User: The target is an addiction module antidote protein from Alphaproteobacteria.

Target sequence: MGHPHRHQGRPKTCEVIDFDEAMLNACPPEVQADLMMEARLLAGVFAPHGDATALERIAIQLSAGERDGEMDRAHARRVAAALKRLARDR

Starting nanobody, numbered sequentially like the target: QVQLVESGGGLVQPGGSLRLSCAASGFTLSDRNSSWVRQAPGEGFEWVSSIDTKGRTYDGDSAKGRFTTSRDDAKNTLYLQMSNLQPEDTGVYYCATNDPDSIRINDISWGQGTQVTVSS

Co-folded model of the target and the binder:
């Protein structure tokens, strides 16, 4: 049998930024591109100045699951992660 | 009461130009952020450009070098001048406005859209 240790599941308290990037990177490349396009839409509409802080606030609201009625929760978290990626690049 | 009405779309050959208009009524356009957004058939919404309350413009990747966004405050109208159009620019173009102090998706006001078709 084997060996080595599979690692126990990672603690839920790992650094949040790495978790969001891992989630995006697990998506197929075309899905990642669609998510980045949607994130750029929200960024352009709400934060045309490109302020990284504003992008992070939008991402936090989406991640918090605020009732939008039109965006499912899993999709909202992926878009929020894409927004955080945009904010990092600013 | 708040209305946004797009116009100026149509059929154009590749390399052509079109000027889109978005007439606003019921509010002062320069008090809000305004954006052009497009949707190709079967795809999601793509941000094209924005203009803020101070008149500064911001271009998405698809607009840089080809499209110019402007606002005529006297006419309360937003414009998108498109040049060197290609088949990939085909879609419905919407104007959208939002309060600069809000980040709520439900607070975005949308027009009905105008169809742009670029085809031989």
């Amino acid at each position: 049998m084997g060996h080595p240790h599979r690692h126990q599941g990672r603690p839920k308290t790992c650094e949040v930024i790495d978790f969001d990037e891992a989630m995006l990177n697990a998506c197929p490349p075309e899905v990642q591109a669609d998510l980045m396009m949607e994130a750029r839409l929200l960024a352009g509409v709400f934060a045309p100045h490109g302020d990284a802080t504003a992008l992070e606030r939008i991402a936090i609201q989406l991640s918090a699951g605020e009732r939008d009625g039109e965006m499912d929760r899993a999709h909202a978290r992926r878009v929020a992660a894409a927004l955080k990626r945009l904010a990092r690049d600013r | 009461q708040v209305q946004l009405v797009e116009s100026g779309g149509g059929l154009v050959q590749p390399g052509g130009s079109l000027r889109l208009s978005c007439a606003a009524s019921g509010f002062t356009l320069s008090d809000r952020n305004s954006s052009w957004v497009r949707q190709a058939p079967g795809e999601g919404f793509e941000w094209v450009s924005s203009i803020d309350t101070k008149g500064r413009t911001y271009d998405g990747d698809s607009a840089k070098g080809r499209f110019t966004t402007s606002r005529d405050d006297a006419k309360n109208t937003l414009y998108l001048q498109m040049s060197n159009l290609q088949p990939e620019d085909t879609g419905v173009y919407y104007c959208a406005t939002n309060d600069p102090d809000s980040i709520r998706i439900n607070d975005i006001s949308w027009g009905q859209g105008t169809q742009v078709t670029v085809s031989s």

Advisor: All structures and outcomes here are computed by a model, and none is measured.

User: What does I103L+I105P do to the binder?

Advisor: It ranks better and becomes the best design so far. In CDR3, L103 keeps isoleucine's contacts with target F46, R57, I58 and Q61, while P105 holds F46 but gives up L42. Binder E46 loses target M37, and binder Y58 loses its hydrogen bond to target H49, so the contacts do not explain the gain.

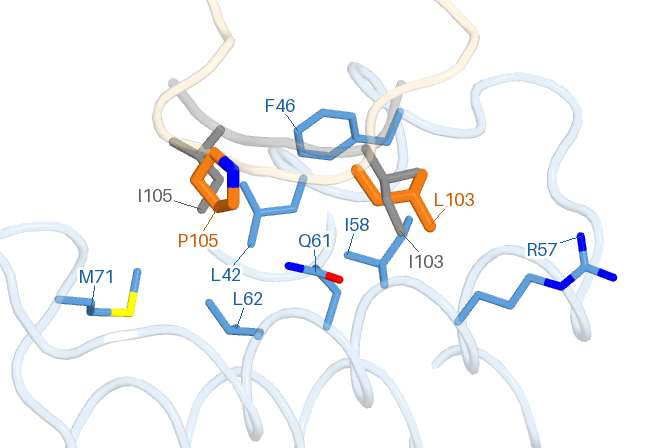
I103L+I105P near target L42, F46 and Q61, with old side chains gray, new ones orange and target residues blue. Dashes in these pictures mark polar contacts in a single prediction; the description keeps to bonds found in a majority of the models.

User: What about adding R104G+N106D+I108L?

Advisor: That ranks far worse. G104, like the arginine, only grazes the target, and L108 still lies against target V45 and F46. D106 loosens asparagine's contact with target E70, and binder P105 leaves F46. Removing a positive charge and adding a negative one near E70 may contribute.

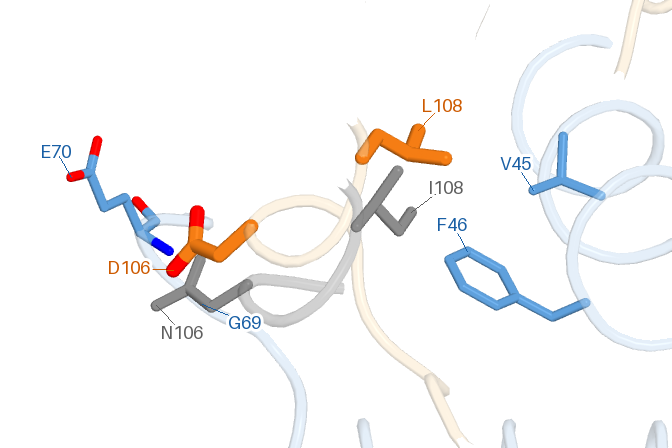
I108L and N106D with target V45, F46, G69 and E70.

User: And S50R+Y58F+N98T?

Advisor: The prediction puts it behind. In CDR2, R50 trades serine's hydrogen bond to the target's G44 backbone for bonds to the V45 and F46 backbone, while F58 keeps P48 and H49. In CDR3, T98 loses target V45 and P105 loses F46. New contacts from binder F45 and W47 apparently do not compensate.

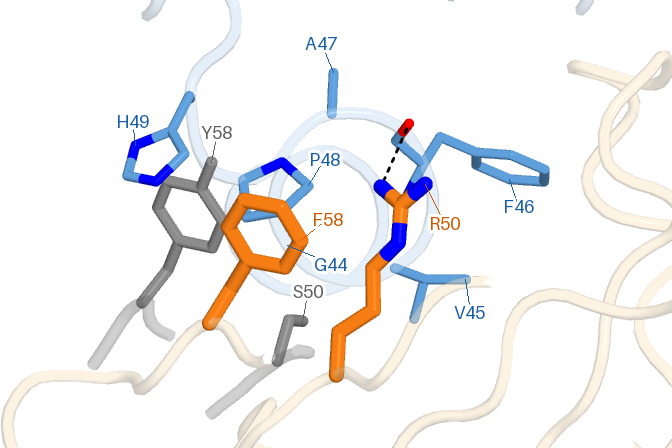
S50R and Y58F beside target G44 through H49.

User: How does S35W+P105F+N106H fare?

Advisor: It is far less likely to bind, by the model, which finds no reliable pose. Binder S35, in CDR1, had skimmed target G44 and V45, P105 had touched F46, and N106 had touched E70. Three larger side chains may overcrowd the interface.

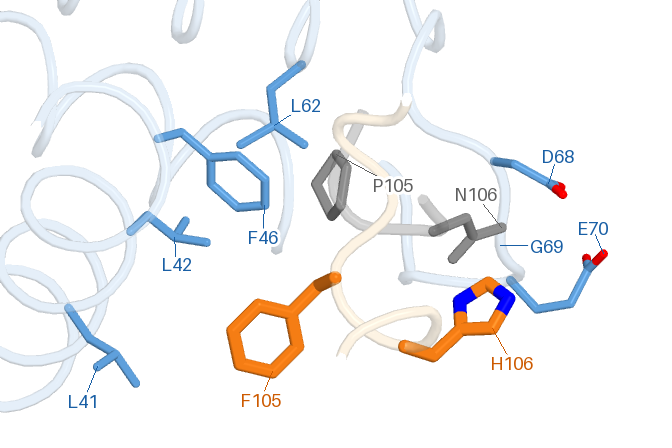
P105F and N106H near target L42, F46 and E70.

User: What happens with R104M+P105N+I108M?

Advisor: It falls far behind in the prediction, with no dependable placement. Binder P105 and I108 had both rested on target F46, which a polar asparagine and a flexible methionine may cover poorly. M104 also removes a charge near target E70.

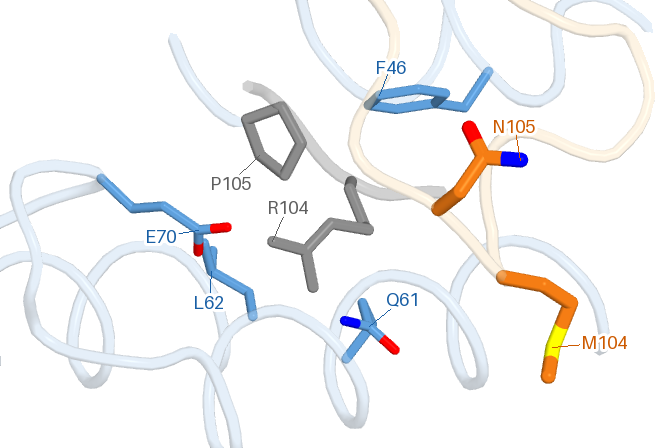
R104M and P105N, overlaid on the earlier pose, with target F46, Q61 and E70.

User: Suppose the trial is N106K+I108L?

Advisor: It is expected to be a weaker binder. Unlike asparagine, K106 finds no lasting contact, despite the opposite charge of target E70. L108 keeps target V45 and F46, but binder L103 loses R57 and P105 loses F46, suggesting a disturbed loop.

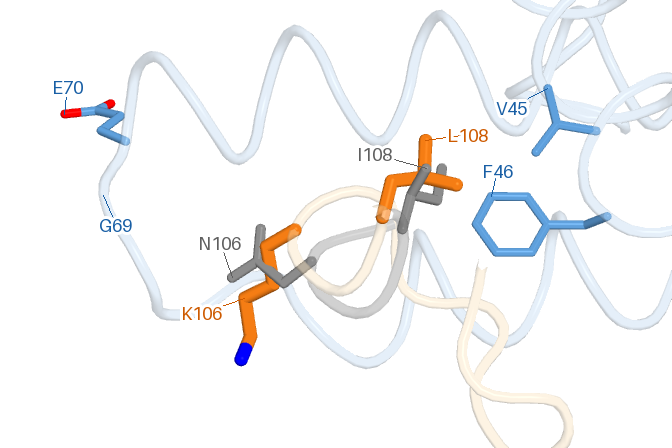
I108L and N106K with target V45, F46, G69 and E70.

User: What comes of S35G+L103A+I108V?

Advisor: The combination is computed to be very unfavorable, and its pose is uncertain. All three side chains shrink. Binder L103 and I108 had covered target F46 and its neighbors, so lost hydrophobic packing is a plausible cause.

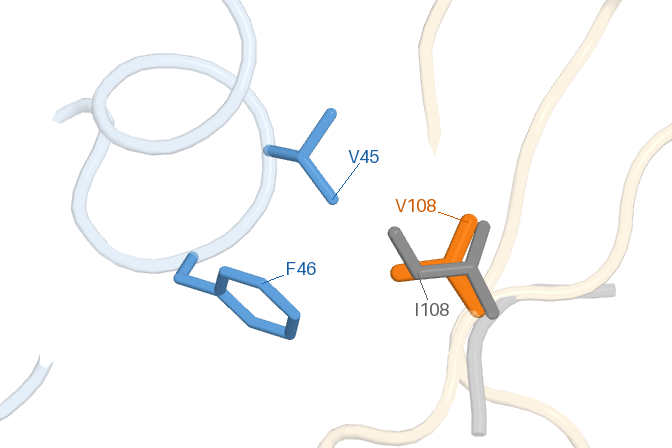
I108V, overlaid on the earlier pose, beside target V45 and F46.

User: And N33D+L103Y?

Advisor: It ranks worse. Y103 keeps leucine's partners, while CDR1 residue 33 shifts from brushing target V45 and F46 to brushing P48. Binder R104 gains a salt bridge to target D68, but P105 loses F46. The added charge pair is not enough to improve the design.

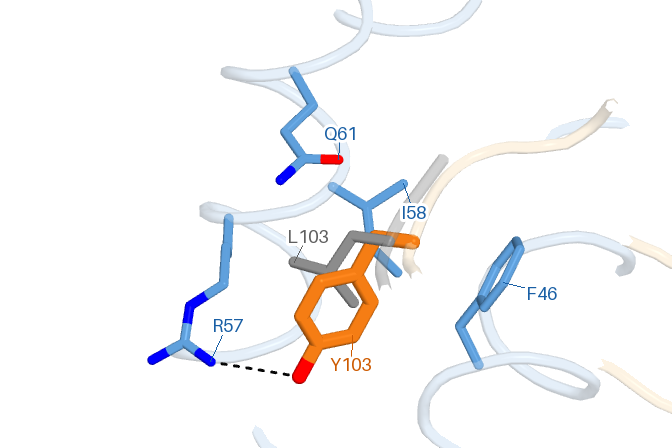
L103Y with target F46, R57, I58 and Q61.

User: How about Y58S+N98L+R104F?

Advisor: By the model, it is much less likely to bind, and no pose is trustworthy. Binder Y58 had covered target P48 and H49, and N98 had met V45 and F46. Making positions 98 and 104 hydrophobic may unsettle CDR3, though no single substitution can be blamed.

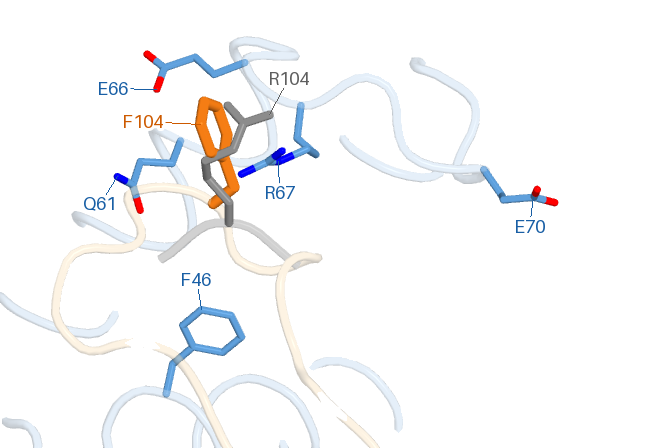
R104F near target F46, Q61, R67 and E70.

User: What does S102W+R104S+N106D give?

Advisor: A far worse ranking. The pose shifts, W102 and S104 only skim target F46, as their predecessors did, and binder L103 loses R57. D106 gains hydrogen bonds to the target's E70 and M71 backbone but sits close to E70's negative charge. As in trial 2, repulsion may be part of the cost.

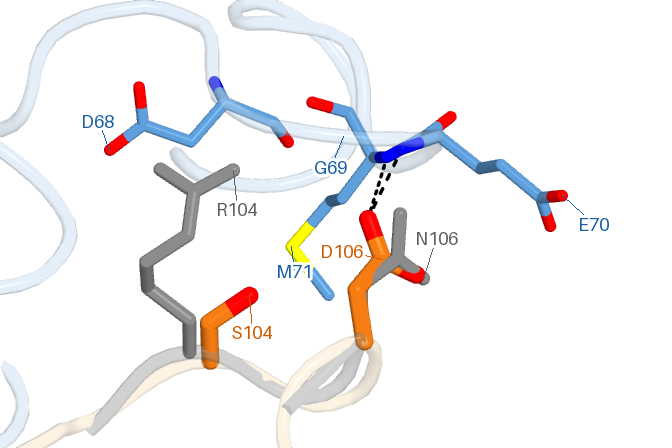
N106D and R104S near target D68 through M71, with the old binder overlaid on the new pose.

User: And S50D+R104K?

Advisor: It comes out far behind in the prediction, without a credible pose. Binder S50 had hydrogen-bonded to the target's G44 backbone and touched P48. Aspartate probably fits badly there, since it brings a negative charge and cannot normally donate a hydrogen bond. K104, by contrast, preserves the charge of the lightly engaged arginine.

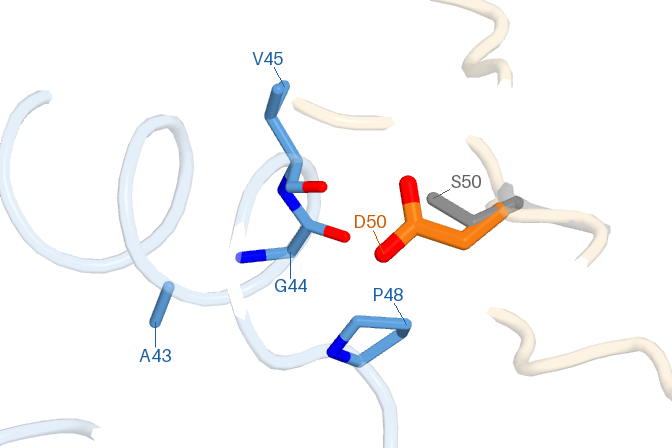
S50D, overlaid on the earlier pose, with target A43, G44, V45 and P48.

User: What about Y58F+P105I+N106K?

Advisor: This is expected to be a stronger binder, replacing the trial 1 design as the best design so far. I105 regains target L42 alongside F46, a hydrophobic pair suited to isoleucine. F58 keeps P48 and H49 without a hydroxyl, though binder N98 loses F46. K106 touches target E70, as asparagine did, now with a complementary charge. It had no such contact in trial 6, so its neighbors seem to matter.

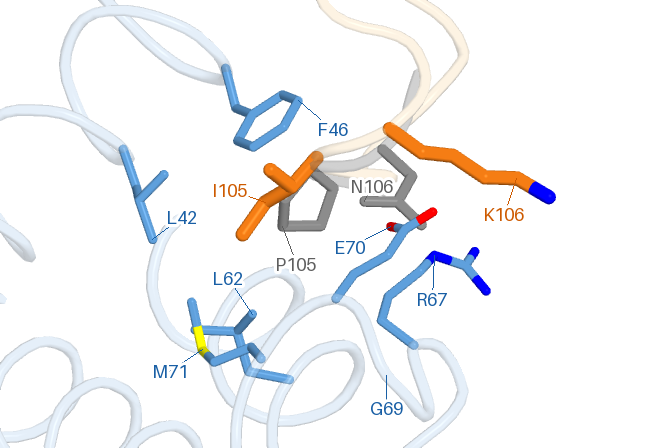
P105I and N106K near target L42, F46 and E70.

User: Building on that, what does S35A+F58A+L103I do?

Advisor: It comes out ahead in the prediction, and all three substitutions carry forward. Residue 103 leaves target F46, R57, I58 and Q61 for the loop at E66 and R67, making a backbone hydrogen bond to R67. A35 just brushes target V45, and A58 keeps P48 but releases H49. Binder N33 takes over N98's hydrogen bond to the V45 backbone and touches P48, while binder W47 reaches target R40. The starting design also has I103, so the smaller residues at 35 and 58 may help permit this rearrangement.

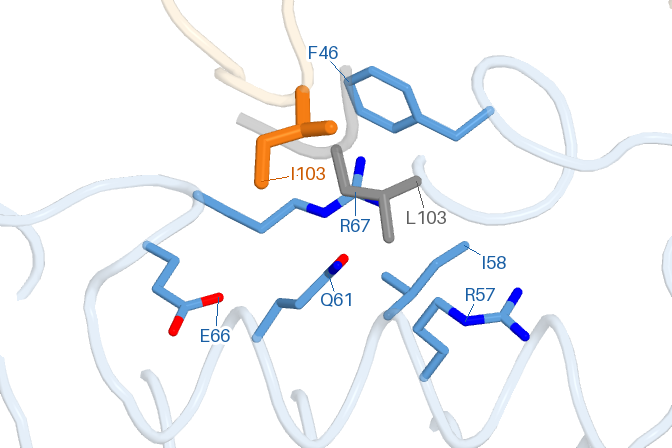
L103I with target F46, Q61, E66 and R67.

User: How does I103M+I108K compare with that design?

Advisor: It ranks far worse. M103 keeps target R67 and spreads onto F46, I58, Q61 and L62, but binder R104 loses its hold on R67. K108 abandons isoleucine's contacts with target V45 and F46, probably because a charged side chain suits that nonpolar patch poorly.

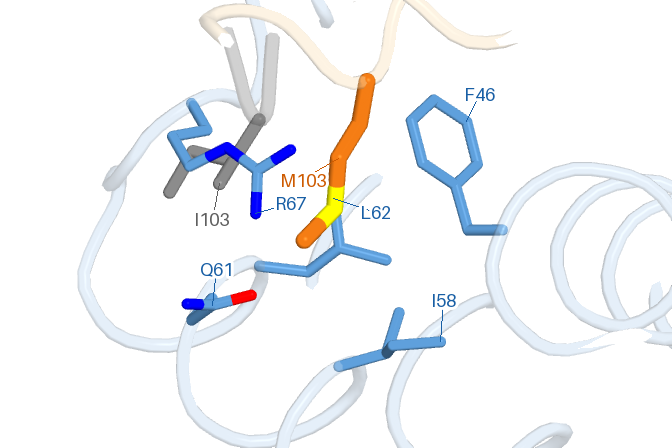
I103M near target F46, Q61 and R67, with the old binder overlaid on the new pose.

User: And T57V+R104K+I105V?

Advisor: The prediction is about level, so the trial 13 design stays. V57 loses threonine's backbone hydrogen bond to target H49. K104 still bonds to the target's E66 backbone and lies against R67, though arginine's bond to R67 is gone. V105 keeps its backbone pairing with R67 but exchanges L42 and F46 for D68. These conservative substitutions may be tolerated because the hold on the target loop largely survives.

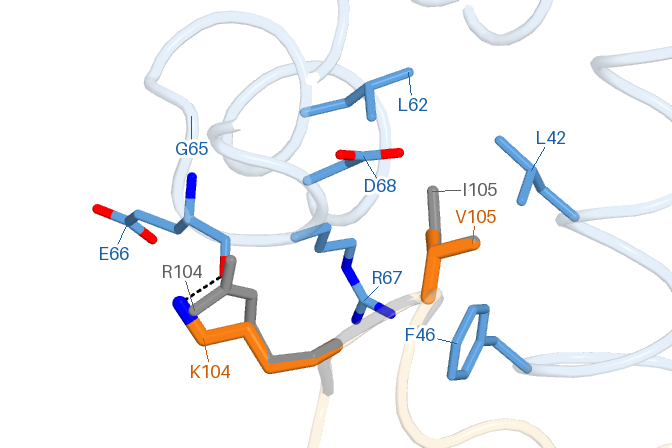
I105V and R104K with target L42, F46, E66, R67 and D68.

User: What is the effect of R56N+I103L?

Advisor: It is computed to be strongly unfavorable. N56 retains arginine's contacts with target H49, including the backbone hydrogen bond. L103, however, leaves target E66 and R67 for F46 and Q61, and binder R104 and I105 lose their hydrogen bonds to R67. Leucine is part of the gain in trial 1, so any penalty from it appears specific to the rearranged interface.

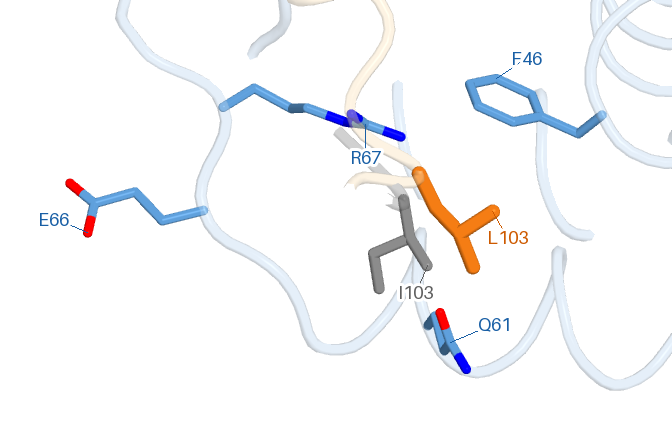
I103L with target F46, Q61, E66 and R67.

User: What about A35R+S50T+I105L?

Advisor: It is expected to be a much weaker binder, and the model cannot place it with confidence. Arginine may be too bulky where A35 grazed target V45. The other substitutions could disturb binder S50's hydrogen bond to target G44 and I105's fit against L42, F46 and R67.

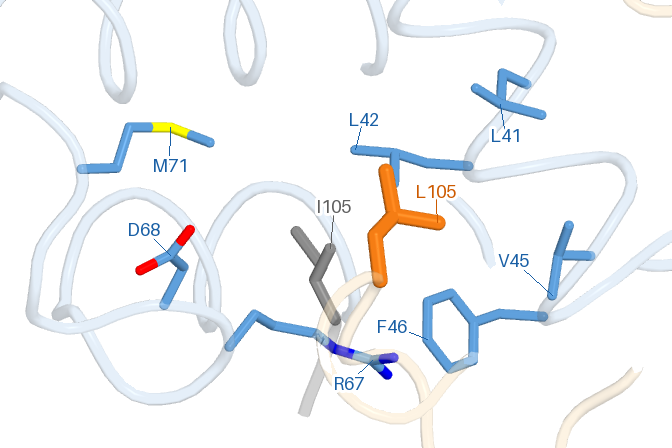
I105L, overlaid on the earlier pose, near target L42, F46 and R67.

User: And R104Y+I105L?

Advisor: The prediction puts it far behind. Y104 touches target L62 and R67 but lacks arginine's hydrogen bonds to the E66 and R67 backbone. L105 keeps L42 and reaches E38, losing F46 and R67. Binder I103 also leaves the target loop for Q61. As in trial 16, releasing that loop seems costly.

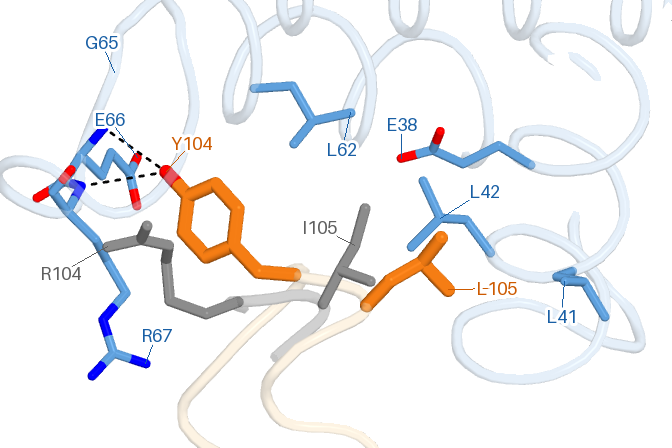
R104Y and I105L near target E38, L42, E66 and R67, with the old binder overlaid on the new pose.

User: How does S50F+I103Q+I105F fare?

Advisor: It ranks far worse and yields no convincing pose. F50 cannot make serine's side-chain hydrogen bond to target G44. Q103 and F105 replace both isoleucines that held target R67, and their different shapes may break that arrangement.

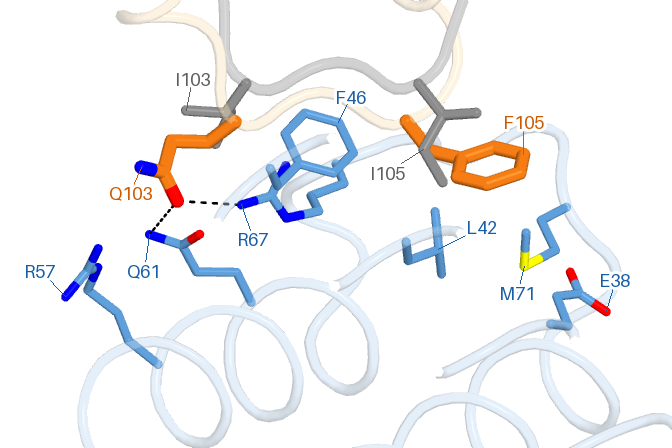
I105F and I103Q near target L42, F46, Q61 and R67.

User: Which design is best overall, and what does this target want?

Advisor: The trial 13 design, which ranks far better than the start and has a confidently predicted interface. Its net changes are S35A+Y58A+N106K, since positions 103 and 105 return to isoleucine.

Its sequence: QVQLVESGGGLVQPGGSLRLSCAASGFTLSDRNSAWVRQAPGEGFEWVSSIDTKGRTADGDSAKGRFTTSRDDAKNTLYLQMSNLQPEDTGVYYCATNDPDSIRIKDISWGQGTQVTVSS

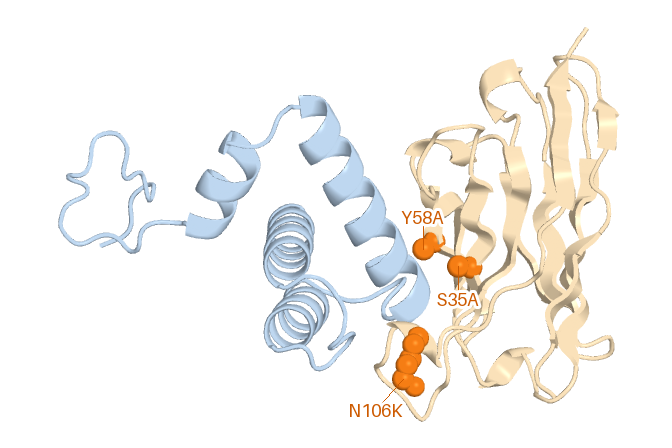
The final complex, with the target pale blue, the binder pale orange and side chains that differ from the start as orange spheres.

The predictions favor nonpolar cover for the target's helical patch at L41, L42, V45 and F46, supplied by binder I105 and I108 and framework V37, W47 and W110. They also favor a hold on the target loop at E66 and R67, with isoleucine at binder 103, arginine or perhaps lysine at 104, and isoleucine or perhaps valine at 105.

Small polar side chains, binder N33 and S50, suit the target backbone at V45 and G44, while the backbone of binder R56 and T57 bonds to target H49. Alanine serves at binder 35 and 58, and lysine at 106 in the right setting.

The predictions argue against bulk at binder 35, replacing S50, aspartate at 106, charge at 108 and substitutions that pull CDR3 off target R67. Because every trial combines substitutions, these preferences for individual positions remain inferences.